# A helical minibinder against a cAMP-binding protein

The starting design is a 67-residue minibinder that lays two helices across its target, a cAMP-binding protein from Pseudomonadota.

Starting design: HILTPWERAVTLLRYNLRIVKALRFIMQNLLKIAEGDPGGGVEAEAFRKAIAQFDRTKAKLEAFLAQ

Target, possibly a single domain of the full protein: MNLIELFRHETDVAAIPAGQAVFRAGEPGNVMYVLISGTADVMVGDVVVERAEPGALLGEMALVEHAPRTATVTAVRDCVLVPIDAARFHFLVQQTPYFATHVMKVMAERLRKMDLRLLEAQAKKPG

The predicted pose of the binder on its target:
């Protein structure tokens, strides 16, 4: 099973054309998204912090806190995304072992990238 | 404002730290569920390892940002 097959019959999808925002910094939000197809840029201020590809988790902060979006996500190619609120996220992880494994893989990859970026940032520290 | 390379690196690190904190919170809740279920020991072990890895990286990053 792959991520696309998991959501094959999903009818609650967001279709976002290239150039349009999935969400913008400062907006309220209560769902996260799984990117099913397309690519998107994640920006904080003028910094691209991530290029999202199919399988990416976007807007996870909505599952943890009631806070405005901290980043802007803009479609680079036409995107299809599945919106997932906290209850649905927990249900998917419990009922679909593949989804739980995918979430852990995303977390591990982010942690590995953070270790690399910390090393690189130490080389750039002023002074 | 034009950000220096240092400021851009810090922005990236702060953003990713916030995201991984959210995922850790979610994993912690899932660990509690797995620990309560018969046969959930394999998932619980995987969640514990992910959380421990996060906590080590978080400590390094916070020490770095505090300087």
């Amino acid at each position: 099973m792959n991520l696309i097959e998991l959501f094959r019959h999903e009818t609650d999808v967001a279709a976002i054309p290239a150039g349009q925002a999935v969400f913008r910094a400062g907006e309220p939000g209560n769902v996260m998204y799984v990117l099913i197809s397309g690519t998107a840029d994640v920006m904080v201020g003028d910094v691209v912090v991530e290029r999202a590809e199919p399988g990416a988790l976007l807007g996870e902060m909505a599952l943890v806190e009631h806070a405005p979006r901290t980043a802007t996500v803009t479609a680079v190619r036409d995107c299809v995304l599945v919106p997932i609120d906290a209850a649905r996220f927990h249900f998917l992880v419990q009922q679909t072992p593949y989804f739980a494994t995918h979430v852990m893989k995303v977390m591990a990859e982010r942690l590995r990238k953070m270790d690399l970026r910390l090393l690189e940032a130490q080389a750039k520290k002023p002074g | 404002h034009i950000l220096t390379p240092w400021e851009r690196a810090v922005t990236l690190l702060r953003y990713n730290l916030r995201i991984v904190k959210a995922l850790r919170f979610i994993m912690q809740n899932l660990l509690k569920i797995a620990e309560g279920d018969p046969g959930g020991g394999v998932e619980a072990e995987a969640f514990r390892k992910a959380i421990a890895q996060f906590d080590r990286t978080k400590a390094k990053l916070e020490a770095f940002l505090a300087q």

The binder's first helix crosses the target's valine-rich strands (Val42 to Val49), passes the short helical stretch from Glu60 to Glu65, and reaches Phe89 and Val93. Both binder helices also rest on the target's long C-terminal helix, whose nonpolar face includes Met104, Met107, Leu111, Met114 and Leu118.

All structures and effects on binding described here are computed predictions, not measurements. Each variant is built on the running best, at first the starting design, and is compared with it.

## The ends of the interface and the first helix

Problem: Binder Leu61, in the second helix, rests on the target's Met114. What does Leu61Phe do?

Solution: The substitution is predicted to be harmless, with no real gain. The ring keeps the target's Met114 and also reaches Leu118, but leucine seems to supply enough nonpolar surface already. The running best keeps Leu61.

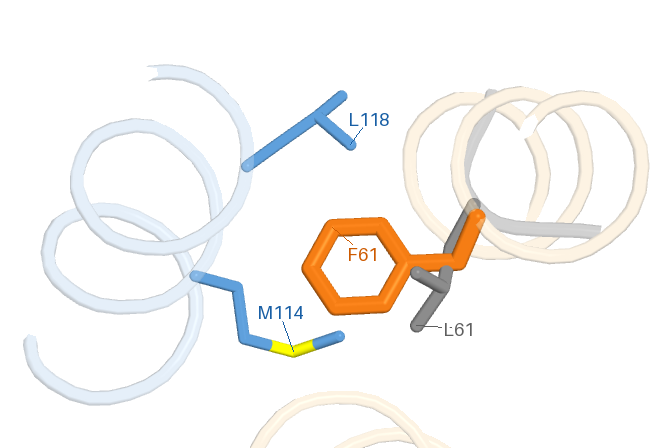
Leu61Phe is shown with the old side chain in gray, the new one in orange, and target Met114 and Leu118 in blue. The close-ups each come from a single predicted structure, whose polar contacts are dashed; the text follows the consensus of the predictions, so the two can differ.

Problem: How does the binder fare with Leu3Met in its opening loop, Ala22Gln in the first helix and Phe64Met in the second?

Solution: It is predicted to bind more weakly, and the variant is dropped. Originally Leu3 grazes target Asp46 and Val47, Ala22 sits against target Met61 and Val64, and Phe64 covers target Leu118, Ala121 and Gln122. The variant cannot be placed reliably, so its contacts are unknown. Crowding by glutamine or loss of the ring could be responsible, but neither is isolated here.

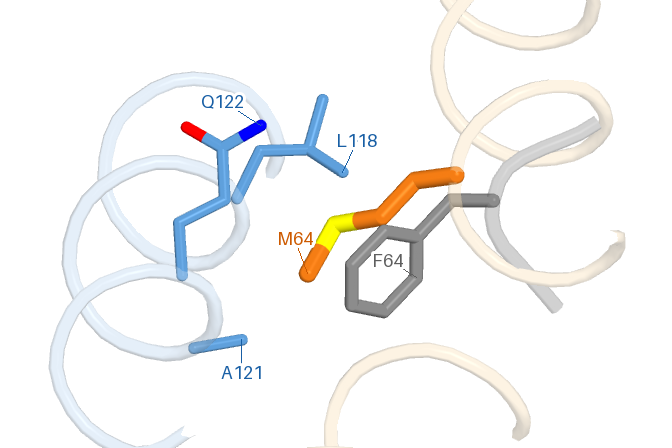
Phe64Met is shown beside target Leu118, Ala121 and Gln122.

Problem: The binder's last residue hydrogen-bonds to the target's Lys125. What follows from Gln67Glu?

Solution: Predicted binding stays about the same, and Gln67 is retained. The hydrogen bond becomes a salt bridge with the same lysine. Charge pairs at a chain end often add little, since water competes for them and the partners are mobile.

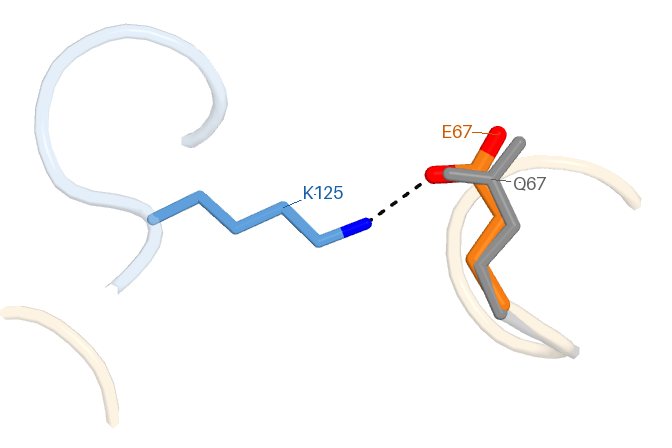
Gln67Glu is shown with target Lys125.

Problem: What is the joint effect of Tyr15Leu, Ile26Tyr and Asn29Thr, all in the binder's first helix?

Solution: Together they are predicted to be harmful, and none is kept. In the running best, Tyr15 lies on target Val42, Val44 and Val49, Ile26 meets target Leu63, Val64 and Phe89, and Asn29 just brushes target His90. No dependable bound arrangement emerges for the variant. It may uncover the valines or overfill the space at position 26, but the blame cannot be divided.

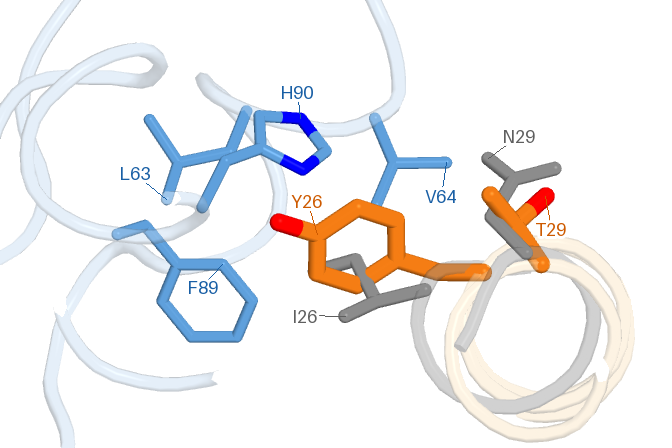
Ile26Tyr and Asn29Thr are shown near target Leu63, Val64, Phe89 and His90.

Problem: Binder Leu12, in the first helix, lies against the target's Val49 and Arg117. How does Leu12Arg fare?

Solution: This variant is predicted to bind more tightly and becomes the running best. Arg12 keeps target Val49, leaves Arg117 and comes near the like-charged Lys124, which hardly explains a gain. The benefit may come from a shift of the helix, since binder Pro5, Leu13 and Ile19 gain contacts with target Lys124, Ala121 and Met61, respectively.

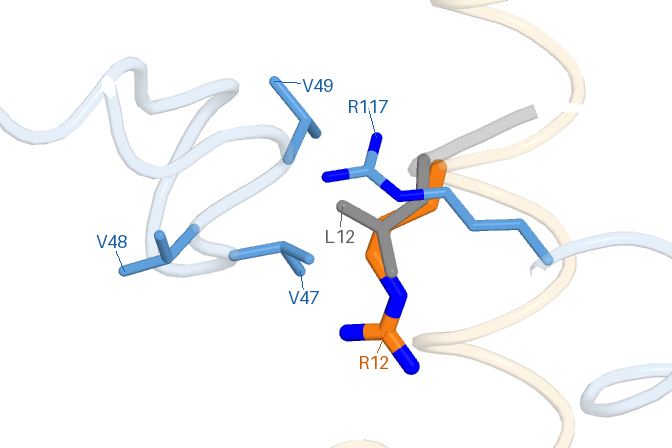
Leu12Arg is shown with target Val47, Val48, Val49 and Arg117.

## The middle of the interface

Problem: Farther along the first helix, binder Phe25 leans on the target's Val64. What does Phe25Arg do?

Solution: The substitution is predicted to be helpful and is carried forward. Arg25 still lies against target Val64 and now also hydrogen-bonds to its backbone. Arginine probably suits this spot because its carbon stem can cover the valine while its tip donates a bond that phenylalanine cannot.

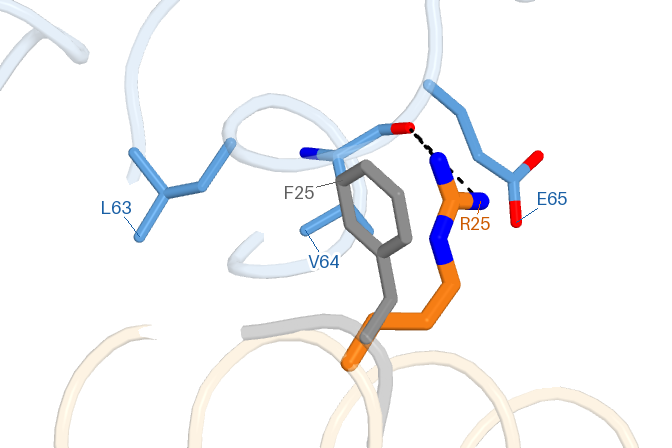
Phe25Arg is shown beside target Leu63, Val64 and Glu65.

Problem: Binder Phe54, in the second helix, faces the target's Met107 and Leu111. What happens with Phe54Ile?

Solution: Tighter binding is predicted, so Ile54 joins the running best. It touches the same target residues as the ring did. Elsewhere, binder Asn16 gains a hydrogen bond to target Arg117, and binder Ala50 reaches target Met107 as binder Leu23 and Ile26 leave it. A smaller nonpolar side chain may let the helices settle more comfortably.

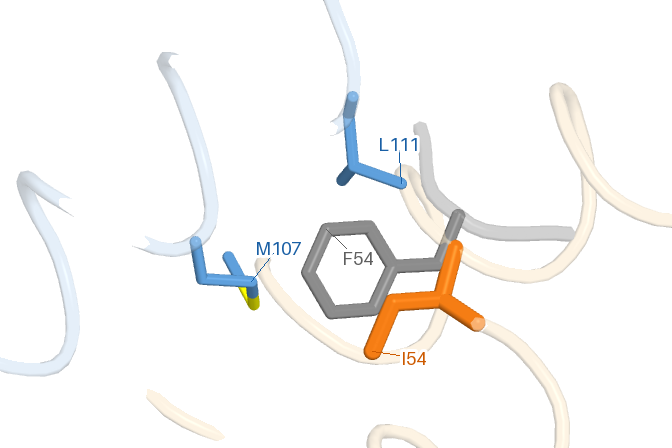
Phe54Ile is shown against target Met107 and Leu111.

Problem: Binder Val20, in the first helix, now touches the target's Met114. What is the effect of Val20His?

Solution: The variant is predicted to bind far more weakly, so Val20 stays. Histidine contacts target Leu111 in place of Met114, and neighboring binder Ile19 also loses that methionine. A larger, polar ring is probably a poor match for this hydrophobic face.

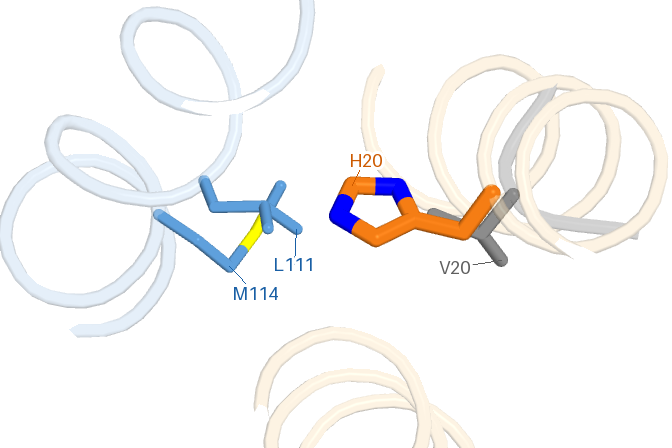
Val20His is shown with target Leu111 and Met114.

Problem: Binder Arg18 extends from the first helix to the target's loop residue Thr70. Does Arg18Gln matter?

Solution: It is predicted to make little difference, and Arg18 remains. Glutamine lies against target Met61 instead, while binder Tyr15 gains a hydrogen bond to target Glu50. The arginine forms no salt bridge in the running best, which may be why its charge is dispensable.

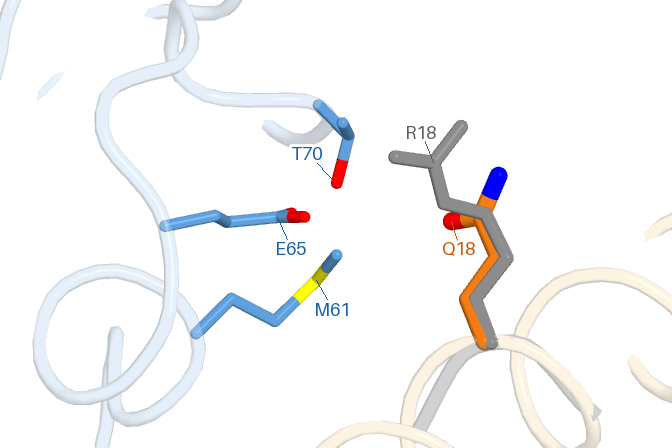
Arg18Gln is shown among target Met61, Glu65 and Thr70.

Problem: Binder Ile26 sits against the target's Glu60, Leu63 and Phe89. How does Ile26Lys fare?

Solution: Lysine is predicted to be very harmful and is not kept. It touches target Glu60 and Phe89, but loses Leu63 and forms no salt bridge with the glutamate. Binder Arg25 also loses its hydrogen bond to target Val64. The likely cost is placing a charge among nonpolar residues without pairing it.

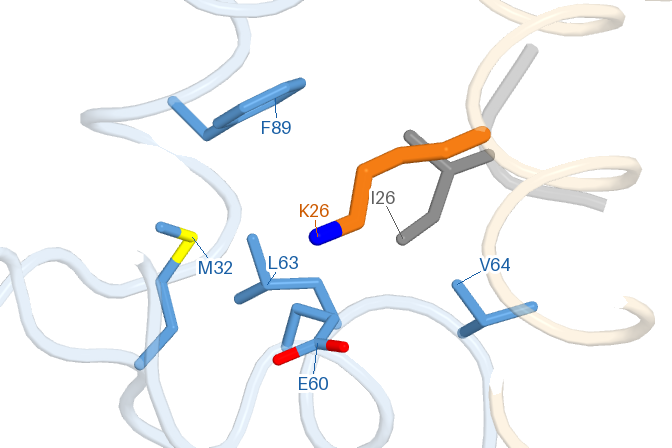
Ile26Lys is shown with target Glu60, Leu63, Val64 and Phe89.

## The target's C-terminal end and nearby strands

Problem: Early in the first helix, binder Trp6 lies across the target's Ala121, Lys124, Lys125 and Pro126. What does Trp6Lys do?

Solution: Predicted binding weakens, and the running best keeps Trp6. The new lysine finds no lasting contact with the target. A broad indole ring can cover proline and the carbon stems of lysines, whereas another lysine offers less surface and is probably repelled.

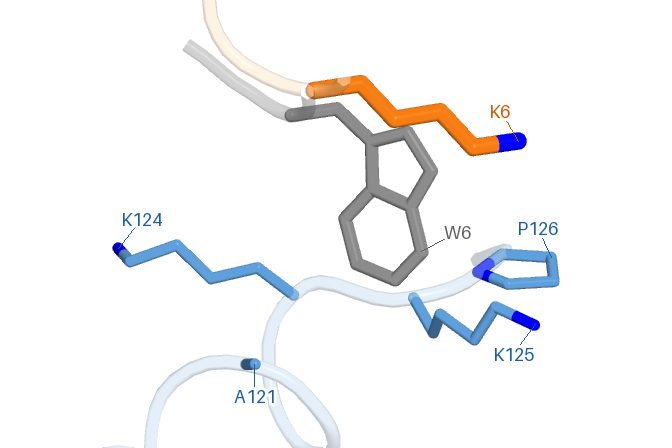
Trp6Lys is shown near target Ala121, Lys124, Lys125 and Pro126.

Problem: Binder Phe64 covers the target's Leu118, Ala121 and Gln122. What follows from Phe64Val?

Solution: This variant is predicted to bind more weakly and is set aside. Valine retains target Leu118 and Gln122 but misses Ala121, and binder Arg12 and Leu13 lose their packing against target Arg117. Being nonpolar is apparently not enough here without the reach of the ring.

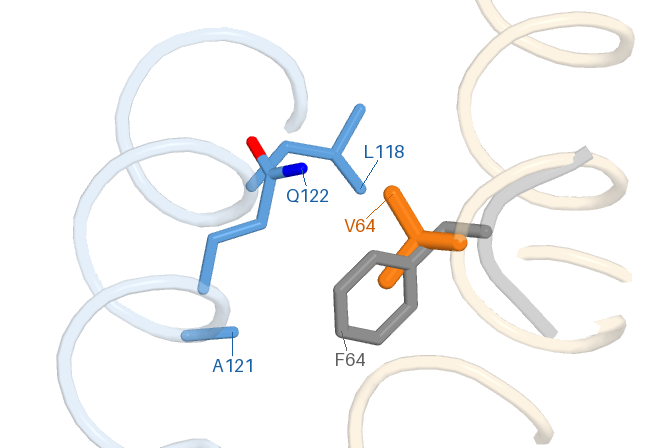
Phe64Val is shown against target Leu118, Ala121 and Gln122.

Problem: Binder Thr11, in the first helix, rests on the target's Val44 and Val47. What is the effect of Thr11Phe?

Solution: The substitution is predicted to be harmful, so Thr11 stays. Phenylalanine keeps both valines and adds target Val49, but binder Arg8 loses its salt bridge to target Asp46, and binder Arg12 loses target Val47. The ring may displace its neighbors at a cost greater than its own gain.

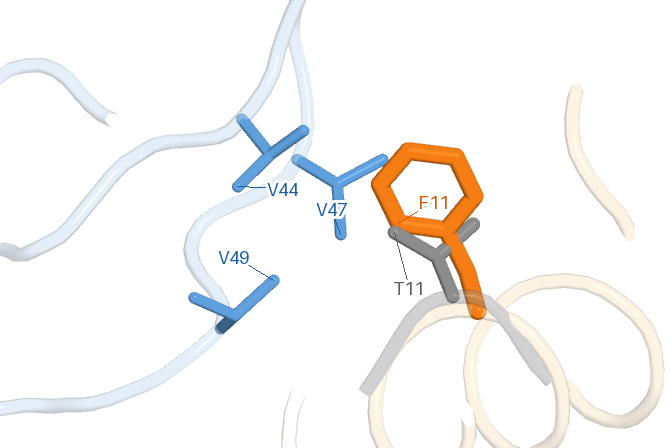
Thr11Phe is shown beside target Val44, Val47 and Val49.

Problem: What happens when Leu3Ile, in the binder's opening loop, is combined with Phe47Trp and Phe64Glu in the second helix?

Solution: The combination is predicted to bind more weakly and is dropped. Ile3 makes fuller contact with target Val47, and Trp47 adds target Ala100 and Met107 to Met104. Glu64 keeps target Leu118 and forms a salt bridge with Lys125, but gives up Ala121 and Gln122. Losing the ring is a plausible cause, given Phe64Val, although the other substitutions may contribute.

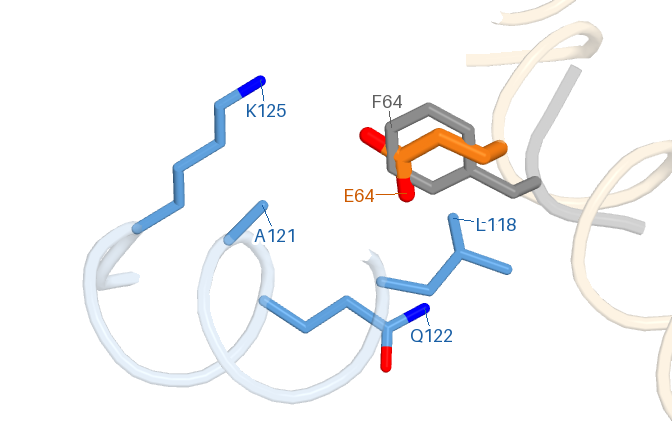
Phe64Glu is shown with target Leu118, Ala121, Gln122 and Lys125.

## The methionine-rich face and the edge of the strands

Problem: Binder Phe47 touches the target's Met104. What does Phe47Ala do?

Solution: Removing the ring is predicted to be harmless, though without a gain Phe47 is retained. Alanine only grazes target Met104, while binder Leu23, Leu30 and Ile33 pick up target Met107, Ala100 and Val93, respectively. These adjustments may offset the contacts lost here and elsewhere.

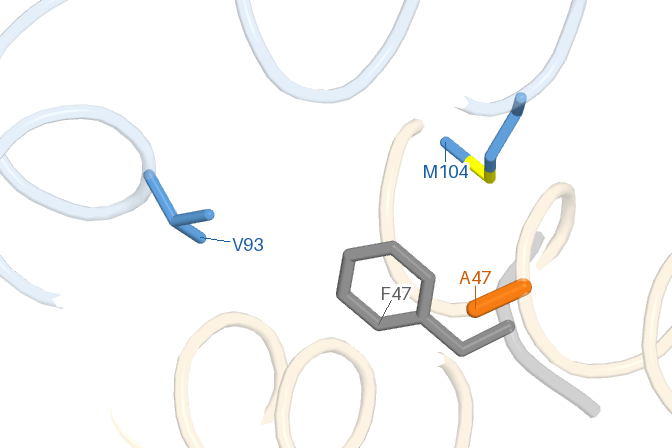
Phe47Ala is shown near target Val93 and Met104.

Problem: Binder Ile54 lies against the target's Met107 and Leu111. How does Ile54Tyr fare?

Solution: Much weaker binding is predicted, and Ile54 stays. Tyrosine has the same target partners, so these alone do not explain the drop. Binder Asn16 loses its hydrogen bond to target Arg117, and binder Ile19 loses target Met114. Since phenylalanine also trails isoleucine, aromatic bulk probably disturbs the seating of the helices, and burying a hydroxyl may add to the cost.

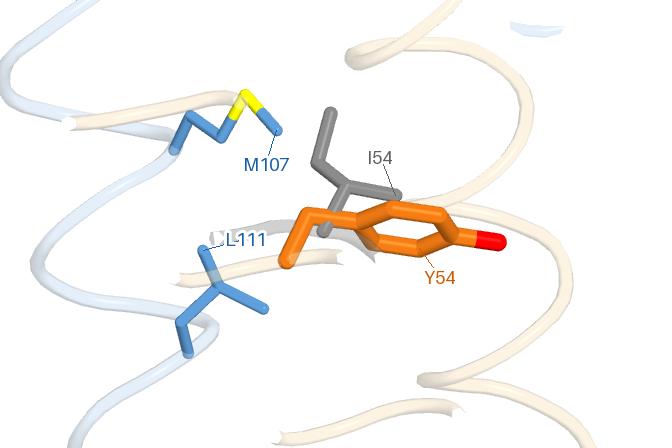
Ile54Tyr is shown against target Met107 and Leu111.

Problem: What is the joint effect of Ile19Tyr and Met27Val in the binder's first helix and Ala50Leu in the second?

Solution: The set is predicted to be helpful, and all three enter the running best. Where Ile19 touches only target Met114, Tyr19 also packs against Glu60, Met61 and Arg110, hydrogen-bonding to both charged residues. Val27 withdraws from target Met104 and scarcely reaches Met107, while Leu50 keeps both methionines and adds target Ala108. Tyrosine seems suited to its partly polar site, and leucine may fill room left by binder Met27, but no single substitution can take the credit.

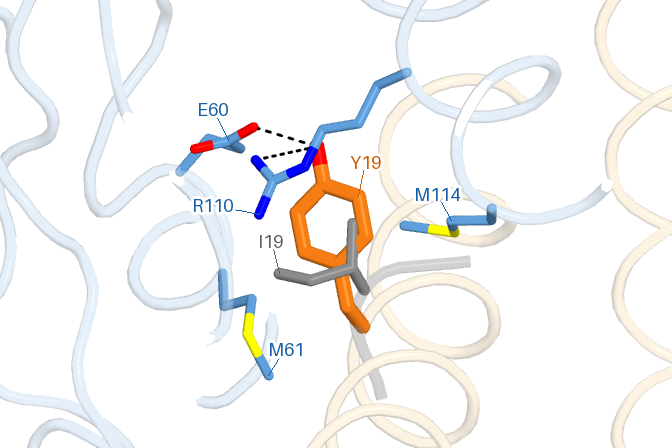
Ile19Tyr is shown among target Glu60, Met61, Arg110 and Met114.

Problem: With Leu50 nearby, binder Phe47 now touches the target's Val93 as well as Met104. What does Phe47Ala do in this setting?

Solution: Again it is predicted to be harmless, and the running best is unchanged. Alanine keeps target Met104 and loses Val93, which binder Ile33 picks up. The same result in two settings suggests that this ring contributes little.

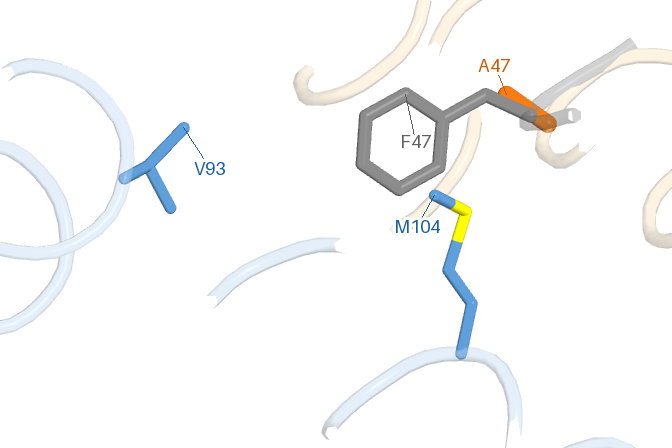
Phe47Ala is shown with target Val93 and Met104.

Problem: Binder Arg8, in the first helix, forms a salt bridge with the target's Asp46, hydrogen-bonds to its backbone and touches Val47. What follows from Arg8Lys?

Solution: Predicted binding is about the same, and Arg8 stays. Lysine keeps target Val47 but loses both polar links to Asp46. Those links may be worth little at this edge, so the lost salt bridge is unlikely to explain the Thr11Phe result by itself.

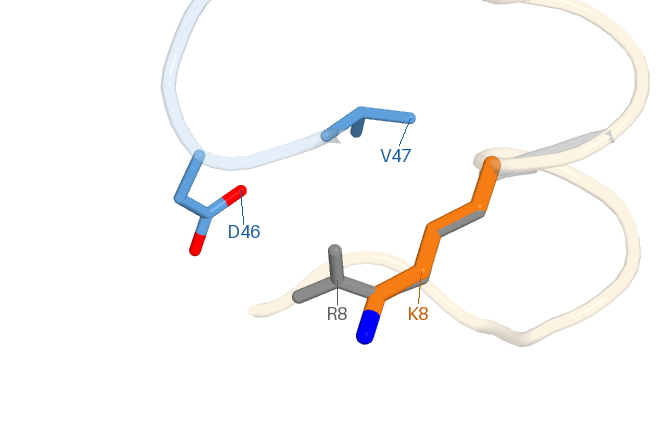
Arg8Lys is shown beside target Asp46 and Val47.

## The whole interface

The overall best design carries Leu12Arg, Ile19Tyr, Phe25Arg, Met27Val, Ala50Leu and Phe54Ile. It is predicted to bind far more tightly than the starting design, and its interface is modelled with confidence.

Final design: HILTPWERAVTRLRYNLRYVKALRRIVQNLLKIAEGDPGGGVEAEAFRKLIAQIDRTKAKLEAFLAQ

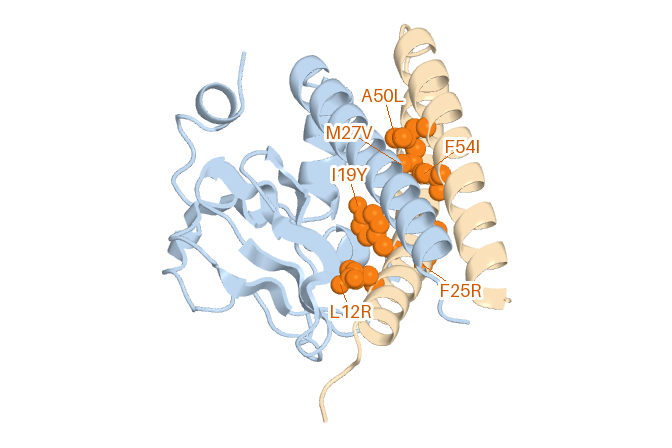
The final complex is shown with the target in pale blue, the binder in pale orange, and side chains that differ from the start as orange spheres.

The predictions favor a binder that covers the target's long nonpolar helix with aliphatic side chains in the middle and aromatic rings at the C-terminal end. Binder Val20 and Ile54 serve the middle, on target Met114 and Leu111, while binder Trp6 and Phe64 cover the stretch from target Leu118 to Pro126. Binder Ile26 provides a nonpolar partner for target Phe89, and the small binder Thr11 suits the valine-rich strands.

Polar groups are favored on side chains that also pack. Examples are binder Arg25 on target Val64, binder Arg12 on target Val49, and binder Tyr19 between target Glu60 and Arg110, the last supported only together with binder Val27 and Leu50. Binder positions 8, 18, 47, 61 and 67 tolerate the single substitutions tried.

On the binder, the predictions argue against histidine at 20, lysine at 26, aromatic bulk at 11 or 54, and giving up the rings at 6 and 64. An added contact or salt bridge is not enough to improve predicted binding, so each side chain is best judged by its fit and its effect on its neighbors.